# Mutating a minibinder against a Streptomyces barstar family protein

The target is a barstar family protein from Streptomyces, possibly a single domain of it. Its site combines helix, strand and loop residues, many of them hydrophobic, with several arginines among them.

Target sequence: MRISPWVHVVPEQGAVPVDLLLPMTGRTYVVRLDGREMGDTDAVFMQFYDGLRLPDYFGWNWNALFDCLRDLHWLPAEHYVLIIEATDEILPGDPAGQRLLFETLVRAGRRWSRTRRSDGVDLSRLVIVMSCAAASVANLREQLRMCWDEGEGGRVILVESDLDGVIPSGSSQA

The binder is an 81-residue minibinder with three helices.

Starting sequence: LSEMVKRFRAKVNEMREVAESMKRAGNVMEETKNFFLSIMYLFEEDIIHYLENNPDMPEEDREELERILREVREIIAEVEQ

Co-folded model of the target and the binder:
Amino acid sequence: MRISPWVHVVPEQGAVPVDLLLPMTGRTYVVRLDGREMGDTDAVFMQFYDGLRLPDYFGWNWNALFDCLRDLHWLPAEHYVLIIEATDEILPGDPAGQRLLFETLVRAGRRWSRTRRSDGVDLSRLVIVMSCAAASVANLREQLRMCWDEGEGGRVILVESDLDGVIPSGSSQA
Amino acid sequence: LSEMVKRFRAKVNEMREVAESMKRAGNVMEETKNFFLSIMYLFEEDIIHYLENNPDMPEEDREELERILREVREIIAEVEQ
Repeated sequence: MRISPWVHVVPEQGAVPVDLLLPMTGRTYVVRLDGREMGDTDAVFMQFYDGLRLPDYFGWNWNALFDCLRDLHWLPAEHYVLIIEATDEILPGDPAGQRLLFETLVRAGRRWSRTRRSDGVDLSRLVIVMSCAAASVANLREQLRMCWDEGEGGRVILVESDLDGVIPSGSSQA
Repeated sequence: LSEMVKRFRAKVNEMREVAESMKRAGNVMEETKNFFLSIMYLFEEDIIHYLENNPDMPEEDREELERILREVREIIAEVEQ
């Protein structure tokens, strides 16, 4: 029942300091978003827009959010830590919106996990940490797992050609 | 010891304290343990990467990093059990 090391669901009062995620070398950008402020889709996009300083060309839709999350070039860092708090309070009464958000996050995390630089100096990563009430952790983990499994079943086959070009043993082209 | 190696030492000491705290609590959620293990695996990679990218480091620095790497692996084993 393991979720990818790049997307995690944890209880809000976890014993593990998030700063331990910080790489020993390279610049890290840390952003905290508040799920209590994500009551509808526009509010979700506003949180990401403000927290990640999304560029003026952001299109205010889910595909645009994914395009931004897989890029992040306007944030001068080698590593990114996205912390979303109160994730069990996001988009109340909107399960379709919740699914779109989680799919977007899982797609972004998967994309970064496959685009690893191997030049020895740069360990570029995106790590997503979603916190919630302890009682909600198992349910949210299951929702993320289903998004992950669906991507693996349908998209892994379609992405494998991109994967061959991106996940190189010893590649210096990242 | 270089300043960078001292930072690696400080971080593994903190990780050991977190591992001991979770062990003492005794009721830590599996998700919290998995999160900590992911952090430990990333730190292990950081150590290996640094060793590979700094082949000319002083021998005492290399020996300390190798000790730190063993400690990381010990902590991982304790938490996984």

All structures and binding effects described here are predicted by computation, and none is measured. Each step mutates the best design so far and is compared with it.

## Step 1: Met22 to Phe, Ile39 to Trp

With Met22 to Phe in helix 1 and Ile39 to Trp in helix 2, the design ranks far worse. Originally, binder Met22 grazes target Ala15 and Val16, while Ile39 rests against target Leu20 and Leu21. The variant cannot be placed reliably on the target. The larger rings may crowd this patch, though neither can be blamed alone.

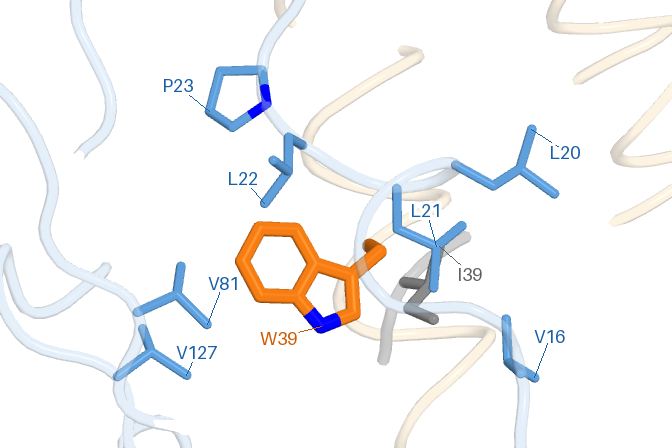
Ile39 to Trp, with the old side chain gray, the new one orange, and target residues including Leu20 and Leu21 blue. The close-ups each come from a single predicted structure, whose polar contacts are dashed; only those that persist from model to model count as bonds in the text.

## Step 2: Lys11 to Tyr

Lys11 to Tyr in helix 1 is expected to hurt. The lysine hydrogen-bonds to the backbone of target Leu20 and Leu22, and tyrosine keeps only the Leu22 bond. The binder shifts, gaining some hydrophobic contacts but drawing its Met4 and Phe8 off target Met24. An ammonium group probably bridges backbone carbonyls better than a single hydroxyl can.

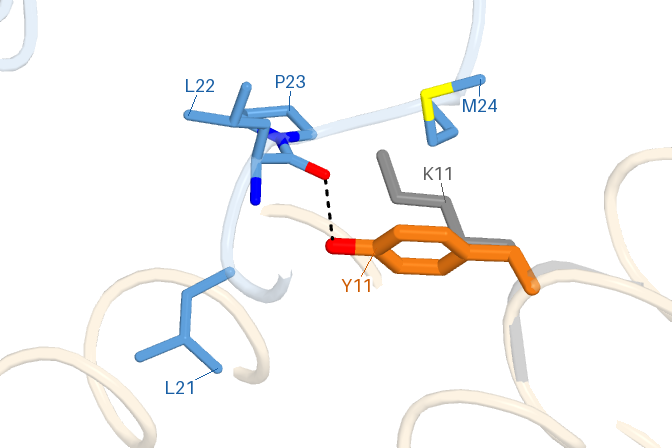
Lys11 to Tyr near target Leu22, Pro23 and Met24, with the old binder laid onto the new pose.

## Step 3: Met15 to Ile, Ala25 to Glu

Met15 to Ile and Ala25 to Glu, both in helix 1, have a positive predicted effect and are carried forward. Methionine packs against target Leu20, which isoleucine only brushes. Binder Glu25 just reaches target Ala15, where alanine had no stable contact. These light contacts do not explain the gain.

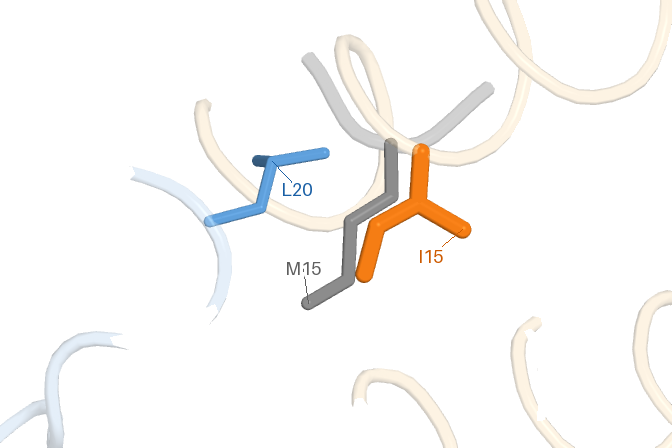
Met15 to Ile beside target Leu20.

## Step 4: Arg7 to Val

Arg7 to Val in helix 1 ranks worse. Valine settles against target Met24, which arginine only skims. Despite some new contacts elsewhere, binder Asp46 loses its salt bridge to target Arg125, and binder Leu42 and His49 leave target Arg125 and Leu123. Closer packing here may come at the expense of helix 2.

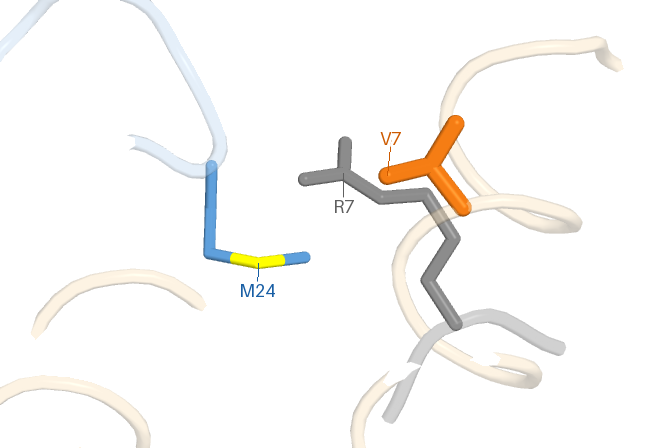
Arg7 to Val beside target Met24.

## Step 5: Arg7 to Phe, Phe43 to Glu

The predicted effect of Arg7 to Phe with Phe43 to Glu is negative. The new ring meets target Met24, but position 43 in helix 2 gives up its own contact with that methionine. The helix 2 losses of step 4 recur. Glutamate is plausibly a poor neighbor for a greasy side chain, although its effect is not isolated.

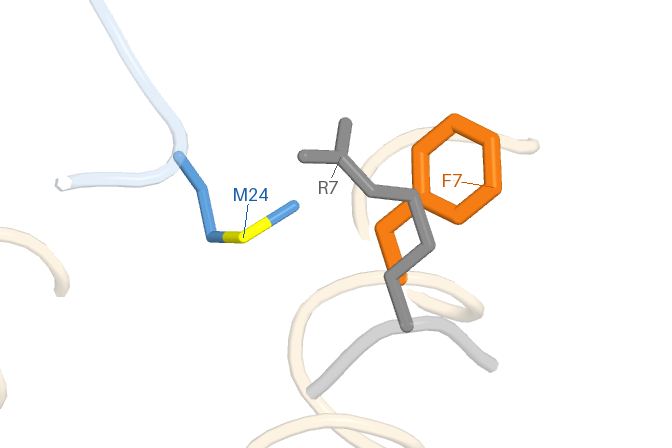
Arg7 to Phe beside target Met24.

## Step 6: Ile15 to Thr, Val18 to Ile

Together, Ile15 to Thr and Val18 to Ile are expected to hurt. Binder position 15 still only brushes target Leu20, while position 18 switches from target Val16 to Pro17. A new salt bridge between binder Glu44 and target Arg2 does not rescue the pair. Leaving Val16, or putting a polar group near Leu20, may be the cost.

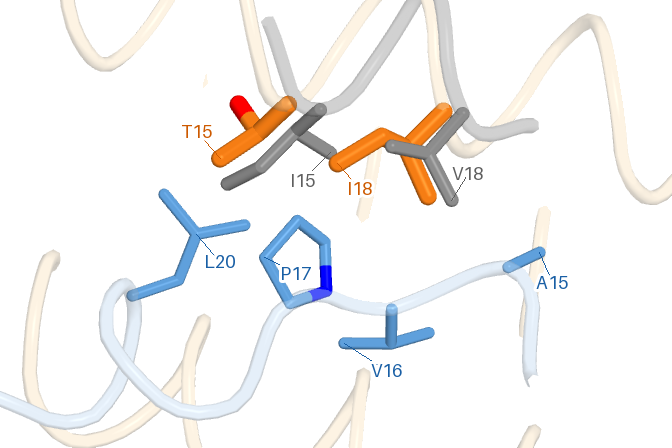
Val18 to Ile and Ile15 to Thr near target Val16, Pro17 and Leu20.

## Step 7: Glu45 to Phe

Glu45 to Phe in helix 2 ranks about the same and is not kept. Glutamate lies at the edge of target Arg125, whereas phenylalanine packs against target Leu123. The binder shifts and sheds the same contacts as in step 4, so the new packing may simply offset those losses.

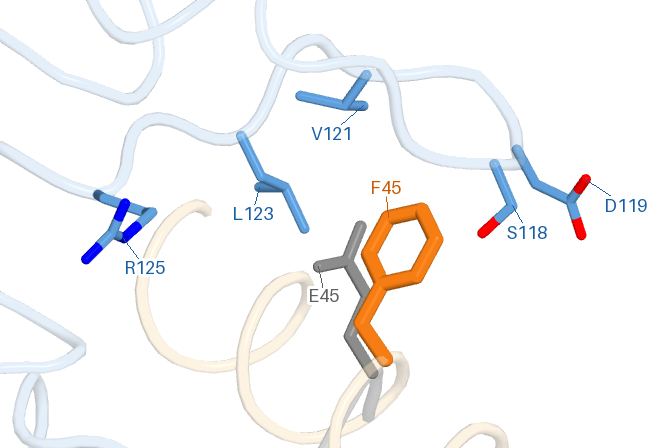
Glu45 to Phe near target Val121, Leu123 and Arg125.

## Step 8: Lys11 to Leu, Val18 to Asn

Lys11 to Leu with Val18 to Asn has a strongly negative predicted effect. No dependable binding arrangement emerges. Leucine cannot supply the lysine's hydrogen bonds to the target backbone, and asparagine puts a polar amide where valine met target Val16. Either change could contribute.

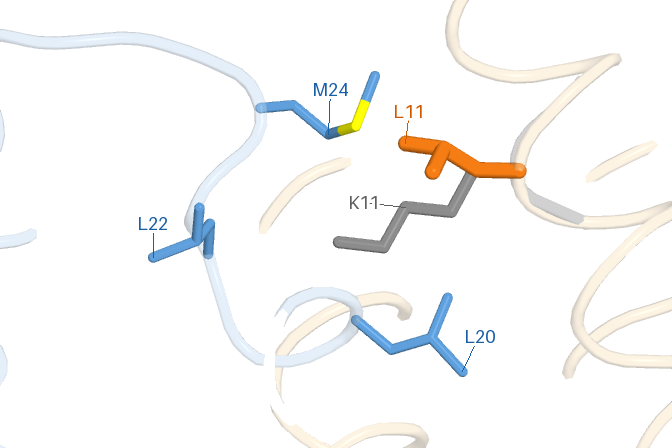
Lys11 to Leu near target Leu20, Leu22 and Met24, with the variant laid onto the earlier pose.

## Step 9: Ile39 to Glu, Asp46 to Leu

Combining Ile39 to Glu and Asp46 to Leu in helix 2 is expected to hurt greatly. The modelled complex is too uncertain to show new contacts. Glutamate brings charge to a position that faced target Leu20 and Leu21. Leucine can make neither the aspartate's hydrogen bond to the target Met24 backbone nor its salt bridge to target Arg125. Both look like chemical mismatches.

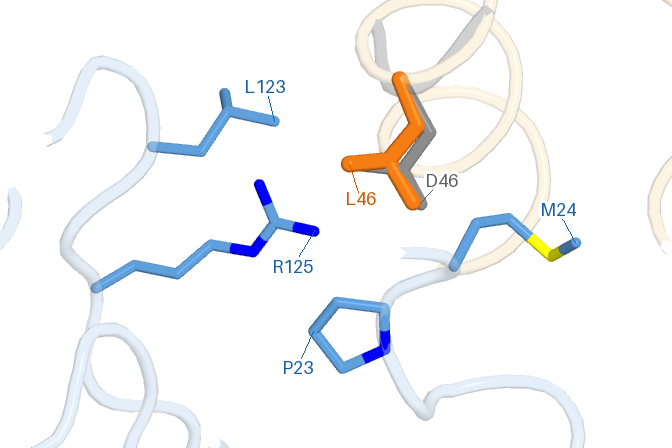
Asp46 to Leu near target Met24 and Arg125, with the variant laid onto the earlier pose.

## Step 10: Met4 to Glu

Met4 to Glu, early in helix 1, ranks worse. Methionine lies against target Met24 and Thr25, while glutamate finds no lasting partner. The binder shifts, losing the bridge from its Asp46 to target Arg125 and gaining one from its Glu44 to target Arg117. This target loop seems to prefer a nonpolar side chain here.

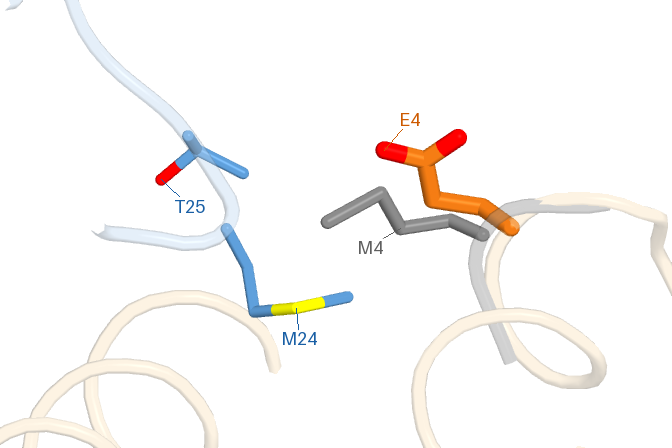
Met4 to Glu near target Met24 and Thr25.

## Step 11: Glu14 to Gln, Asp46 to Ser

For Glu14 to Gln with Asp46 to Ser, the predicted effect is negative. In helix 1, glutamine preserves the packing against target Leu20. Serine hardly reaches target Met24 and loses both the backbone hydrogen bond and the salt bridge to target Arg125. That makes it the likelier cause, though it is not tested alone.

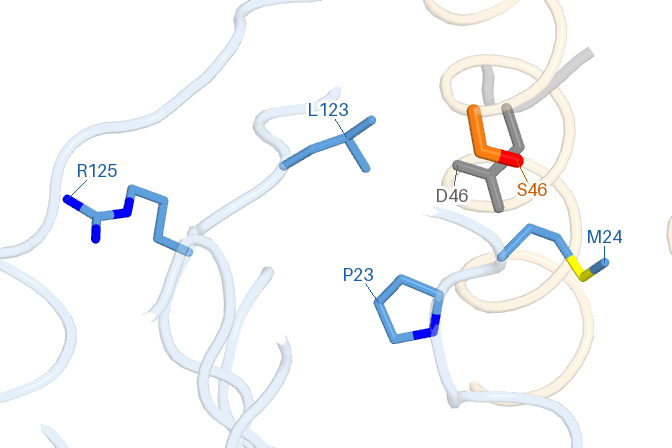
Asp46 to Ser near target Pro23, Met24 and Arg125.

## Step 12: Glu14 to Met, Ile39 to Leu

The design with Glu14 to Met and Ile39 to Leu ranks worse. Methionine keeps target Leu20 and adds Pro17 and Asp19, and the new leucine still meets target Leu20 and Leu21. Other packing grows too, although binder Phe35 loses target Val18. The contacts offer no clear explanation, and broader packing need not mean a better design.

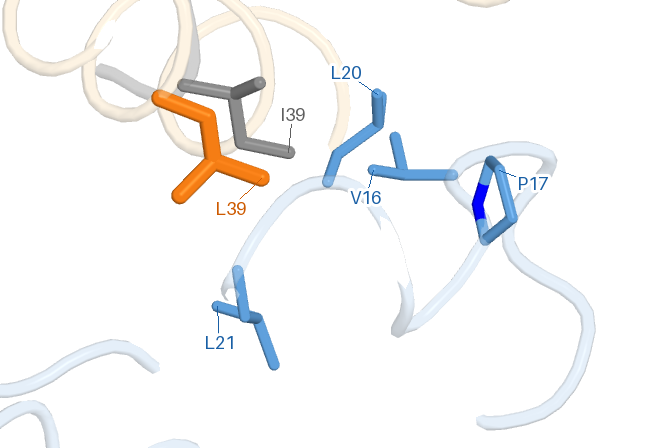
Ile39 to Leu near target Val16, Leu20 and Leu21.

## Step 13: Phe36 to Met, Asn53 to Tyr

Phe36 to Met and Asn53 to Tyr, both in helix 2, leave the ranking essentially unchanged and are dropped. Methionine takes over the ring's contact with target Val16. Tyrosine rests on target Val121, where asparagine only grazed target Asp122. The pair appears tolerated, with no net benefit.

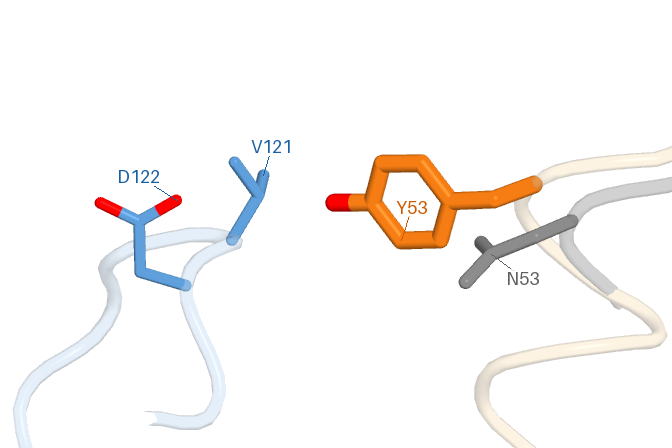
Asn53 to Tyr near target Val121 and Asp122.

## Step 14: Arg7 to Ala, Ser38 to Thr

Arg7 to Ala with Ser38 to Thr is expected to help, and both mutations are kept. Alanine, like arginine, only skims target Met24. In helix 2, serine sat loosely by target Pro5 and His8, whereas threonine hydrogen-bonds to His8 and packs against target Val127. Its hydroxyl and methyl may suit this mixed surface, though the credit belongs to the pair.

The binder also shifts. Its Tyr41 reaches target Val121 and Leu123, its Leu42 trades target Arg125 for His79, and its Met29 and Glu31 leave target Val137.

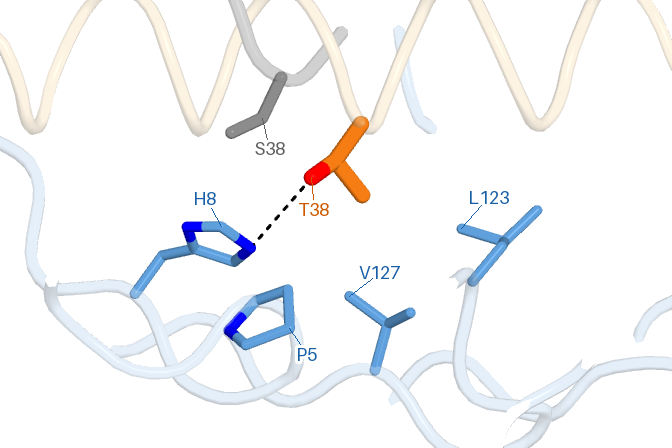
Ser38 to Thr near target Pro5, His8 and Val127.

## Step 15: Glu30 to Ile

Glu30 to Ile, at the start of helix 2, ranks better and is kept. Glutamate had no stable partner, but isoleucine packs against target Val159. Binder Asn34 gains target Leu158, binder Ile15 gains target Leu20, and binder Thr38 adds a hydrogen bond to target Ser4. A branched hydrophobic side chain likely extends the interface onto this nonpolar stretch of loop.

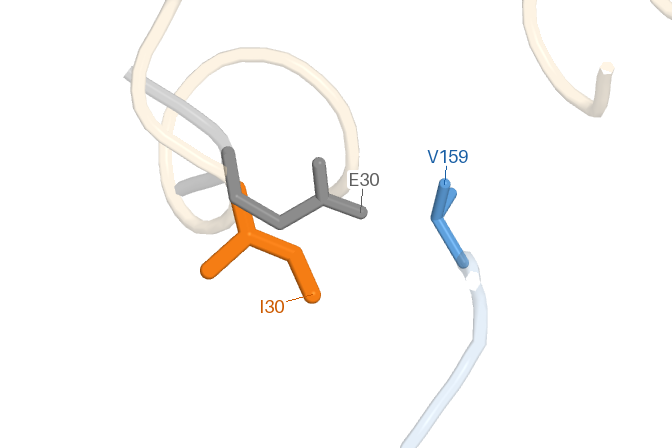
Glu30 to Ile beside target Val159.

## Step 16: Ile76 to Asp

Ile76 to Asp in helix 3 has a negative predicted effect. Isoleucine lightly touches target Arg117 and Asp119, while aspartate holds no contact. The binder shifts, its Ile15 leaving target Leu20 and its Asn34 leaving target Pro5 and Leu158. Aspartate may unsettle the helical bundle or be repelled by target Asp119.

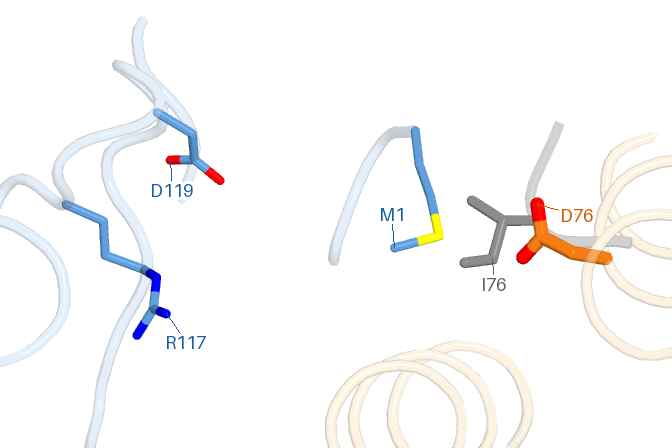
Ile76 to Asp near target Arg117 and Asp119.

## The final design

The best design overall comes from step 15 and ranks far better than the start, with a confidently predicted interface. It carries Arg7 to Ala, Met15 to Ile, Ala25 to Glu, Glu30 to Ile and Ser38 to Thr.

Final sequence: LSEMVKAFRAKVNEIREVAESMKREGNVMIETKNFFLTIMYLFEEDIIHYLENNPDMPEEDREELERILREVREIIAEVEQ

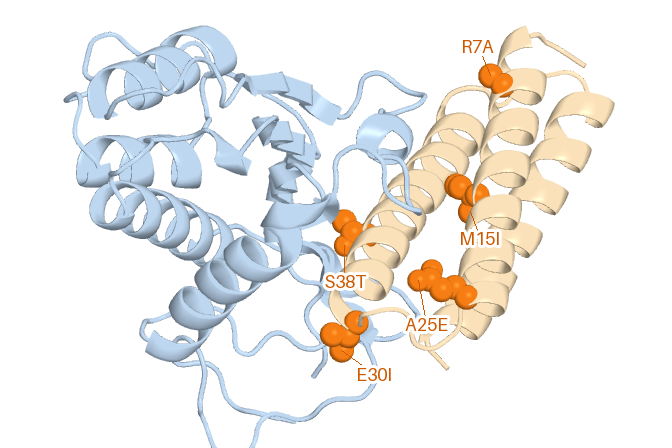
The final complex, with the target pale blue, the binder pale orange, and side chains that differ from the start as orange spheres.

## What this target wants from a binder

The predictions favor a largely hydrophobic face on helices 1 and 2. Binder Met4, Phe8 and Phe43 surround target Met24, while binder Val18, Phe36 and Ile39 cover the patch of target Val16, Leu20 and Leu21. Binder Phe35, never mutated, reaches from that patch to the target's strands. Binder Ile30, against target Val159, is the only gain shown by a single mutation.

The favored polar residues have specific partners. Binder Lys11 hydrogen-bonds to the backbone of target Leu20 and Leu22, Thr38 to target Ser4 and His8, and Asp46 to target Thr25 and the Met24 backbone. Binder Glu44 and Glu80 form modelled salt bridges with target Arg117 and Arg2, though neither is tested.

The predictions disfavor tyrosine at binder position 11, valine at 7, and acidic residues at 4 or 76. Every variant replacing binder Val18, Ile39 or Asp46 also ranks lower, although each carries a second mutation. Extra hydrophobic contact looks most promising where it extends the interface while keeping the existing packing and backbone hydrogen bonds.